A nanobody against a halobacterial output domain-containing protein

The target was a halobacterial output domain-containing protein from Halopelagius, possibly a single domain of it: MESNESPHNRYEVGDEEATVAVVTAVAQEEGRDPLDLPPLYGTIDPDVLEAVARSEVGDEYWVAFSYCGYRVEVKSTGTVTVTP

The starting binder was a nanobody of 125 residues: QVQLVETGGGLVQTGGSLRLSCKASGRVKRVKYEGWFRQAPGKERDFVAKIFWDGDAATYADSVKGRFTISRDNASNMVYLLMNNLKPEDTAVYYCAANASLGDDYDVQFLKRYWGQGTQVTVSS

Predicted starting complex, target first:
Amino acid sequence: MESNESPHNRYEVGDEEATVAVVTAVAQEEGRDPLDLPPLYGTIDPDVLEAVARSEVGDEYWVAFSYCGYRVEVKSTGTVTVTP
Amino acid sequence: QVQLVETGGGLVQTGGSLRLSCKASGRVKRVKYEGWFRQAPGKERDFVAKIFWDGDAATYADSVKGRFTISRDNASNMVYLLMNNLKPEDTAVYYCAANASLGDDYDVQFLKRYWGQGTQVTVSS
Repeated sequence: MESNESPHNRYEVGDEEATVAVVTAVAQEEGRDPLDLPPLYGTIDPDVLEAVARSEVGDEYWVAFSYCGYRVEVKSTGTVTVTP
Repeated sequence: QVQLVETGGGLVQTGGSLRLSCKASGRVKRVKYEGWFRQAPGKERDFVAKIFWDGDAATYADSVKGRFTISRDNASNMVYLLMNNLKPEDTAVYYCAANASLGDDYDVQFLKRYWGQGTQVTVSS
């Protein structure tokens, strides 16, 4: 393991919308239904989040924010990291 | 933006020492931490060491612990990697990297990693 990040906290946007990927990842970490979480758009603009996640410049660029008490990072590679 | 320039690479015998230097320029007050990575031929770029701008905490890859020391000189915007007891498996291109804030929009931080050009370290037997 070459990174200080926990592997079990790593998720991918994949073919989904970035908003859906983030809410799903946090819901999984909380053990809750995604529909019971607060709306993400109160924290970050969905268009900003999507633009970052669809960038293909490796791990050179990312956004970080707090959501449901977690630190969430979304990288230009599409990797989502959720840290309590 | 932040620019990084590495110096100090070269050829050294097994058991020898080198000190790499990384000069940061540009918007250096935005840097959160700096580190060193290395890439051997045919391999991926691997983490070596990092040091936080706000603290003094340093973290090392297991393969270099006890042999390498990362340090920072705030006045000159320099980060150093002192490499002792070098082994042939340390042969690689060493890259300086810096993670910097591009700014905040309310509670959302925007961050970018910057890379130097790399400096070759070759350890001969």

The site on the target comprised strand residues Y61 to S66, R71 and K75, helical residues T43, V48 and V52, and loop residues E2, S3, I44, D59 and E60. Numbering is sequential along each chain, rather than by an antibody scheme. All structures and binding effects are model predictions, and experiments might show otherwise. Each mutant of the binder was compared with the reference, the best design up to that point.

The first mutant carried Q109M in CDR3. The starting nanobody had no reliable placement on the target, so Q109 had no assignable partners. Against the reference, Q109M was predicted to bind worse. Its placement was also uncertain, leaving no contacts to explain the result.

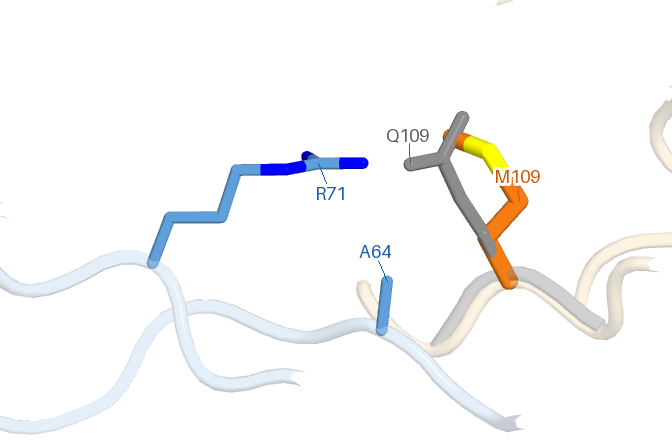
Q109M is shown with target A64 and R71; in the close-ups, old side chains are gray, new ones orange and target residues blue. The close-ups each come from a single predicted structure, whose polar contacts are dashed; the text counts only contacts that most of the models share.

K112N exchanged a CDR3 lysine, likewise without known partners, for a shorter, neutral amide. Checked in silico, it looked like a step down in binding. No dependable complex emerged, and the lysine stayed.

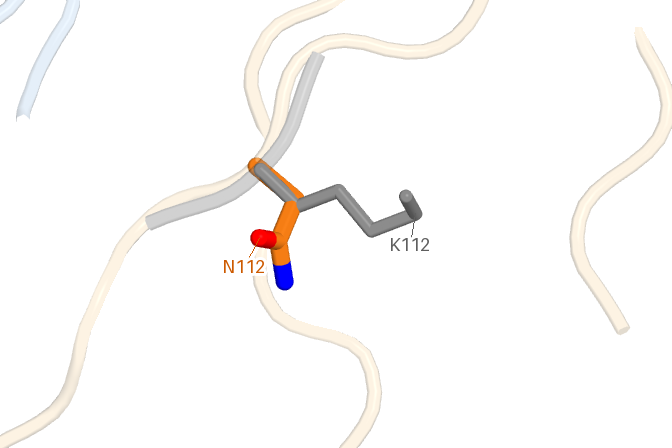
K112N is shown with the old binder laid onto the new pose and no target residue close enough to draw.

K50L put a hydrophobic side chain in place of a CDR2 lysine whose contacts were undefined. When it was modeled, the complex was destabilized. The binding geometry remained unresolved, as did the cause.

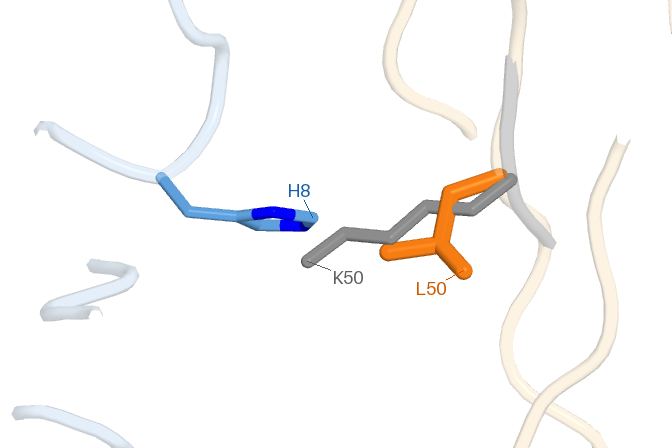
K50L is shown near target H8, with the old binder laid onto the new pose.

N99V replaced a polar CDR3 residue, also without an established partner, with a small branched hydrocarbon. Predicted engagement of the target intensified greatly, and this mutant became the reference. The nanobody now took up a defined position, with V99 against target W62. Valine probably suited the broad indole face better than an amide, which is costly to withdraw from water.

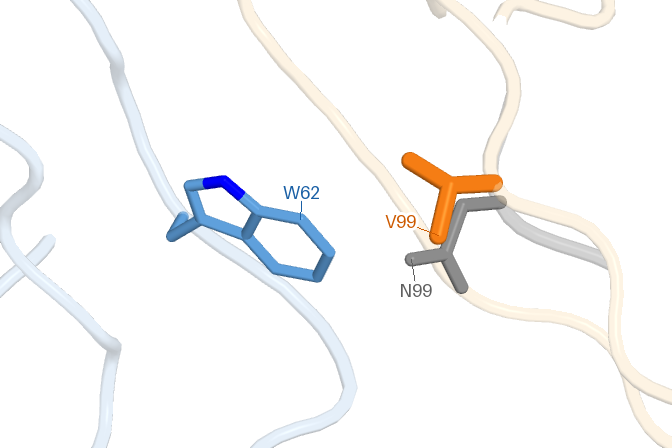
N99V is shown with target W62.

F110V shortened a CDR3 side chain that lay against target V48, V52, Y61 and V63. For this replacement, computed binding got worse, and phenylalanine was retained. Valine reached only target Y61, suggesting that the ring's wider coverage of the hydrophobic patch was useful in this reference.

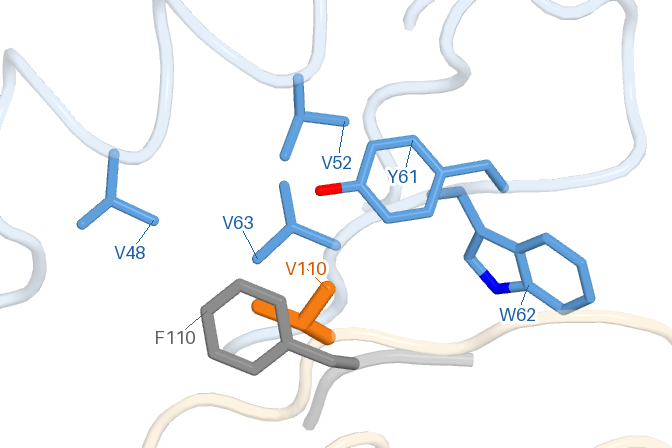
F110V is shown with target V48, V52, Y61, W62 and V63.

The next mutant combined F52E+G55D+G103N+K112R. Binder F52 and G55 in CDR2 and G103 in CDR3 had no lasting target contacts, while K112 grazed target E60, Y61 and W62. The mutant was predicted to bind better than the reference and took its place. The first three positions remained out of steady contact and R112 made the same glancing approach, but binder W115 now rested against target E60. A small adjustment of the interface may have helped, though no single replacement could be credited.

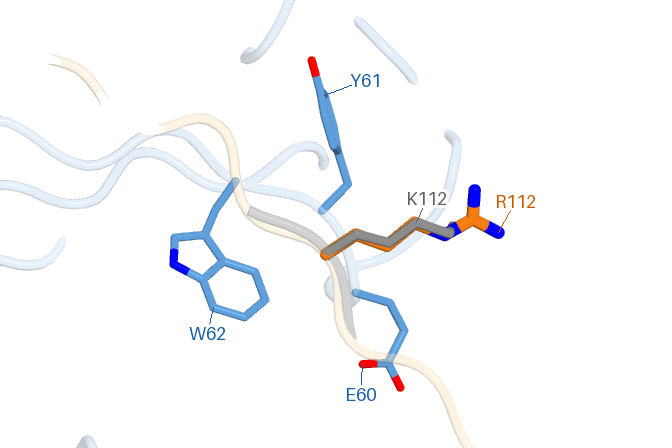
K112R is shown with target E60, Y61 and W62.

S101Q lengthened a polar CDR3 residue that had no persistent partner on the target. In silico, it appeared to improve binding, and it was carried forward. Q101 found no partner either, and the only new feature was the approach of binder R113 to the similarly charged target K75. These contacts did not account for the gain.

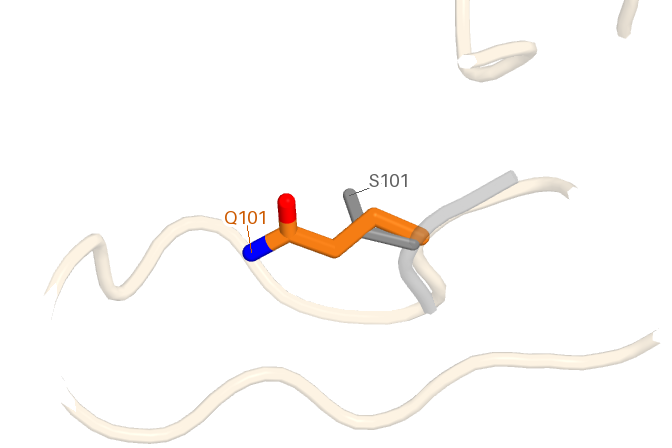
S101Q is shown with no target residue close enough to draw.

Y33S+V99A+A100V+Q109L altered CDR1 and CDR3. Binder Y33 had hydrogen-bonded to target E2, V99 lay on target W62, A100 had no steady contact, and Q109 paired through its backbone with target A64. The modeled complex was less stable, and the mutant was set aside. S33 lost the hydrogen bond and only brushed target M1. A99 still met the tryptophan, V100 found no partner, L109 kept the backbone bond, and binder R112 gained a hydrogen bond to target Y61. Shortening residues 33 and 99 may have outweighed that gain, but the effects were not separated.

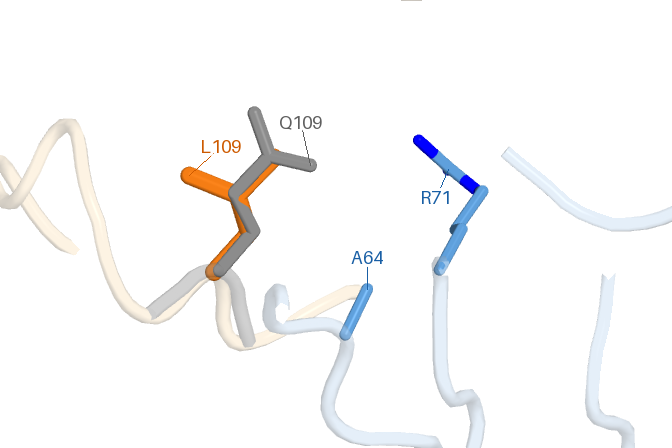
Q109L is shown with target A64 and R71.

D107E added a methylene to a CDR3 aspartate that skimmed target A64, F65 and S66. Predicted engagement persisted essentially unchanged, so the reference stood. Glutamate made the same marginal contacts, suggesting that the acid's exact reach mattered little.

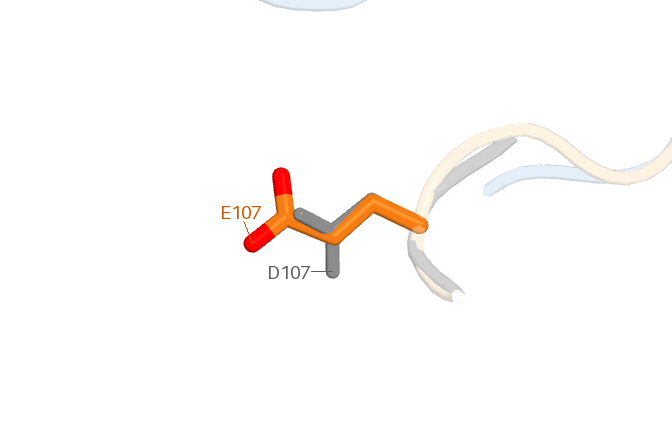
D107E is shown with no target residue close enough to draw.

In Y33N+T59Q+D107V+L111V, the original binder residues were the tyrosine bonded to target E2, a CDR2 threonine without steady contact, the peripheral aspartate, and a CDR3 leucine that both lay on target W62 and hydrogen-bonded to its backbone. With this combination, computed binding declined. N33 and Q59 had no stable partners, V107 remained peripheral, and V111 kept both kinds of contact. The missing tyrosine bond was a plausible cause, although the two valines might also have disturbed the loop.

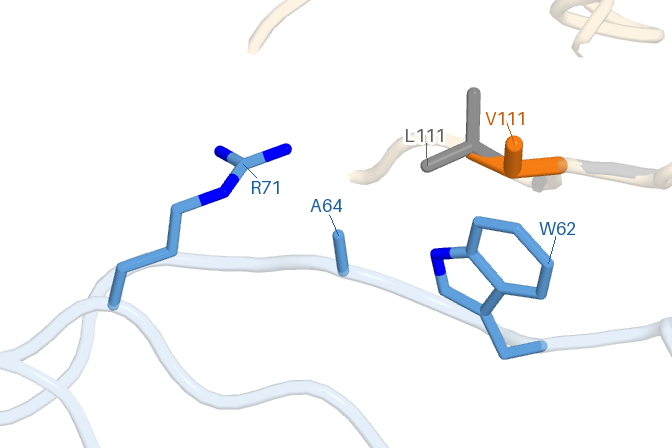
L111V is shown with target W62, A64 and R71.

Y33Q+K50R+F110K+L111Q changed the same tyrosine and leucine, together with K50, which grazed target E2, and F110 on the hydrophobic patch. Relative to the reference, it was predicted to bind worse. Q33 and R50 had no lasting contacts, and K110 only skirted the patch. Q111 preserved the leucine's interactions and added hydrogen bonds to target W62 and R71. Those bonds apparently could not offset the other changes, which included placing a charge beside nonpolar surface.

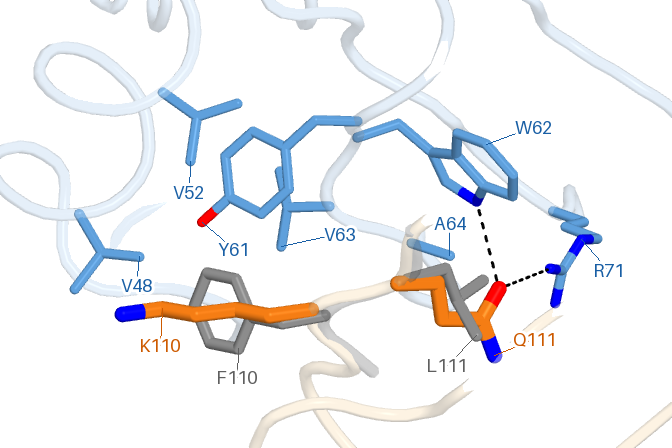
L111Q and F110K are shown with target V48, V52, Y61, W62, V63, A64 and R71.

F110V was then made in the current reference, where the ring still covered target V48, V52, Y61 and V63. This time the calculation showed about the same binding, and the reference was kept. Valine again met only target Y61, but binder R113 no longer lay near target K75. Relief of that repulsion may have compensated, although the earlier reference had lacked it too. The cost of removing the ring seemed to depend on the surrounding sequence.

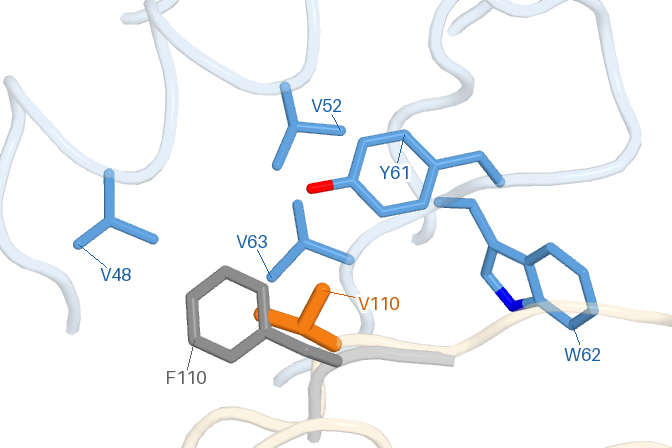
F110V is shown with target V48, V52, Y61, W62 and V63.

F110L+L111A+R112F+R113Y rewrote a continuous stretch of CDR3. F110 covered the patch, L111 held target W62, and R112 grazed target E60 to W62. Binder R113 formed salt bridges with target E2 and E60, bonded to the E60 backbone and lay against target W62. When the mutant was modeled, the complex was severely destabilized. It could no longer be placed reliably. Removing the salt bridges while trimming the leucine probably undermined several supports at once, though individual contributions were unknown.

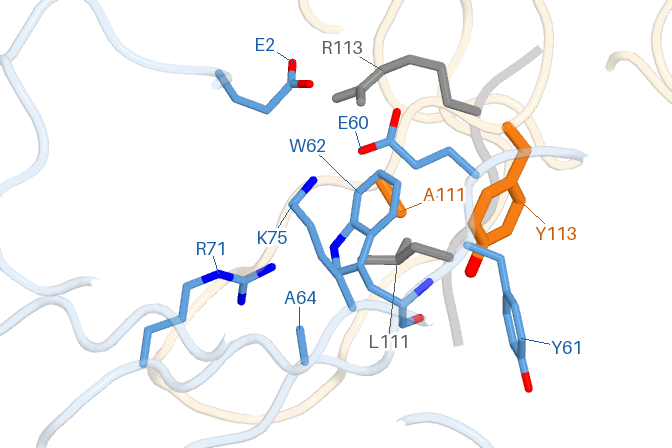
R113Y and L111A are shown with target E2, E60, Y61, W62, A64, R71 and K75, the mutant laid onto the earlier design's pose.

D107R reversed the charge of the aspartate bordering target A64, F65 and S66. Computed engagement held roughly steady, and the replacement was not adopted. Arginine touched these residues just as lightly, implying little preference for either charge.

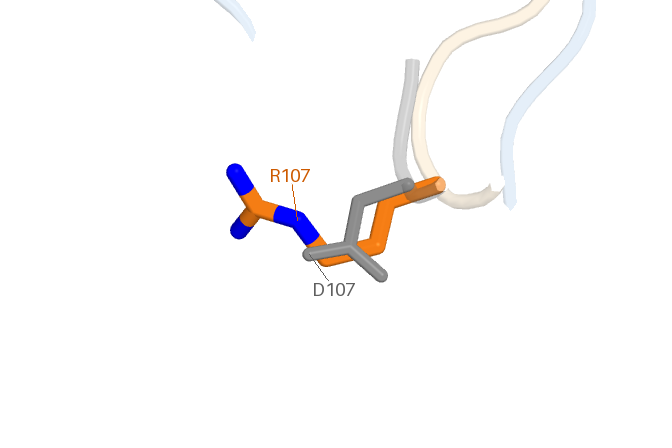
D107R is shown with no target residue close enough to draw.

Q109R placed a positive charge on the residue whose backbone paired with target A64. Here predicted binding stayed about where it was, and glutamine remained. The bond survived despite the arginine's proximity to target R71, consistent with an interaction that required only main-chain atoms.

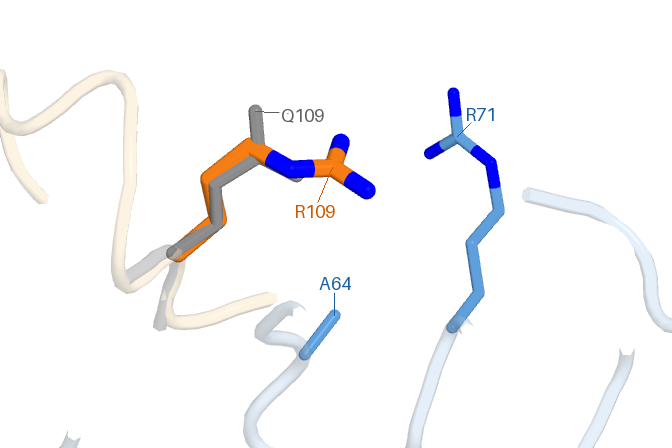
Q109R is shown with target A64 and R71.

F110I substituted a branched aliphatic group for the ring spanning target V48, V52, Y61 and V63. It was predicted to bind about as well as the reference, which was retained. Like valine, isoleucine touched only target Y61, and binder R113 was no longer close to target K75. A smaller hydrophobic residue apparently sufficed in this background.

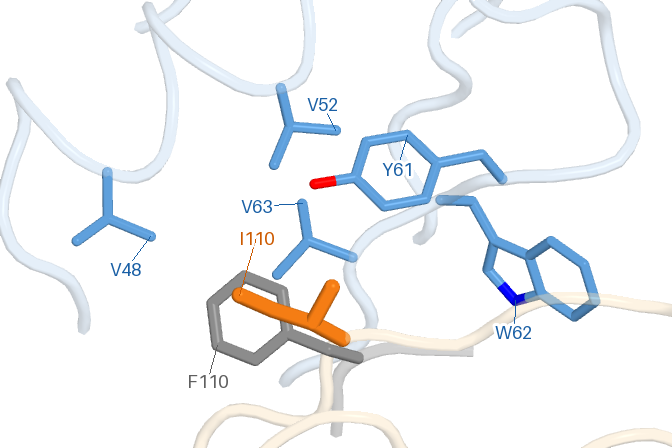
F110I is shown with target V48, V52, Y61, W62 and V63.

D107G removed the side chain that bordered target A64, F65 and S66. Checked in silico, it looked detrimental to binding, and it was discarded. Glycine no longer reached target S66, and binder F110 lost contact with target V52. Since glutamate and arginine were both tolerated, added backbone flexibility was a likelier cause than the lost charge.

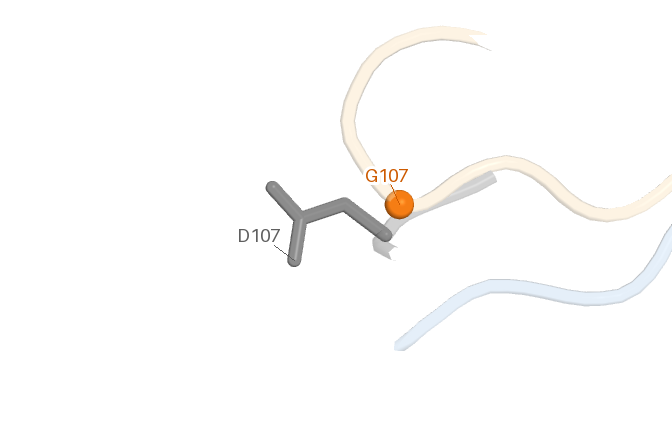
D107G is shown with no target residue close enough to draw.

R112Y introduced a ring where arginine had grazed target E60, Y61 and W62. The stability of the modeled complex was largely unaffected, and arginine stayed. Tyrosine settled against target E60 and Y61, but this closer packing may merely have balanced the loss of a positive charge near the glutamate.

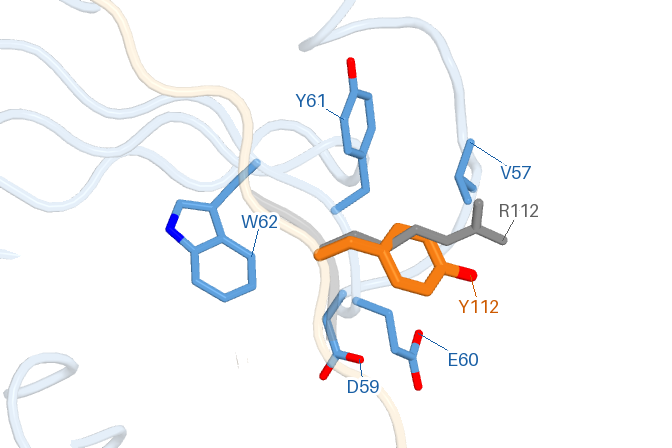
R112Y is shown with target V57, D59, E60, Y61 and W62.

The best design overall carried F52E+G55D+N99V+S101Q+G103N+K112R. It was predicted to bind far better than the starting nanobody, with moderate confidence in its interface. Its sequence was: QVQLVETGGGLVQTGGSLRLSCKASGRVKRVKYEGWFRQAPGKERDFVAKIEWDDDAATYADSVKGRFTISRDNASNMVYLLMNNLKPEDTAVYYCAAVAQLNDDYDVQFLRRYWGQGTQVTVSS

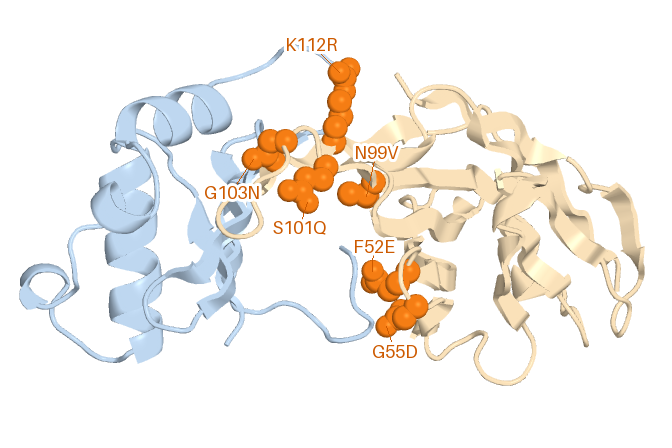
The final complex is shown with the target pale blue, the binder pale orange and side chains differing from the start as orange spheres.

For this target, the predictions favored a CDR3 running alongside the E60 to A64 segment, secured by backbone hydrogen bonds from binder residues 109, 111 and 113. Around target W62 they favored hydrophobic packing, above all valine in place of asparagine at binder 99, accompanied by L111. Binder L102 and V108 added nonpolar contacts with target Y61 and I44, respectively, though neither was varied. Position 110 suited a hydrophobic residue, with phenylalanine covering the most surface and valine or isoleucine adequate in the final background.

The favored design also met the target's acids with binder R113, bridging to E2 and E60, and Y33, hydrogen-bonding to E2, although both were replaced only in combinations. Binder positions 107, 109 and 112 allowed some variety without predicted gain. The predictions argued against glycine at 107 and, less specifically, against combinations that removed Y33, charged position 110 or stripped away L111 and R113 together.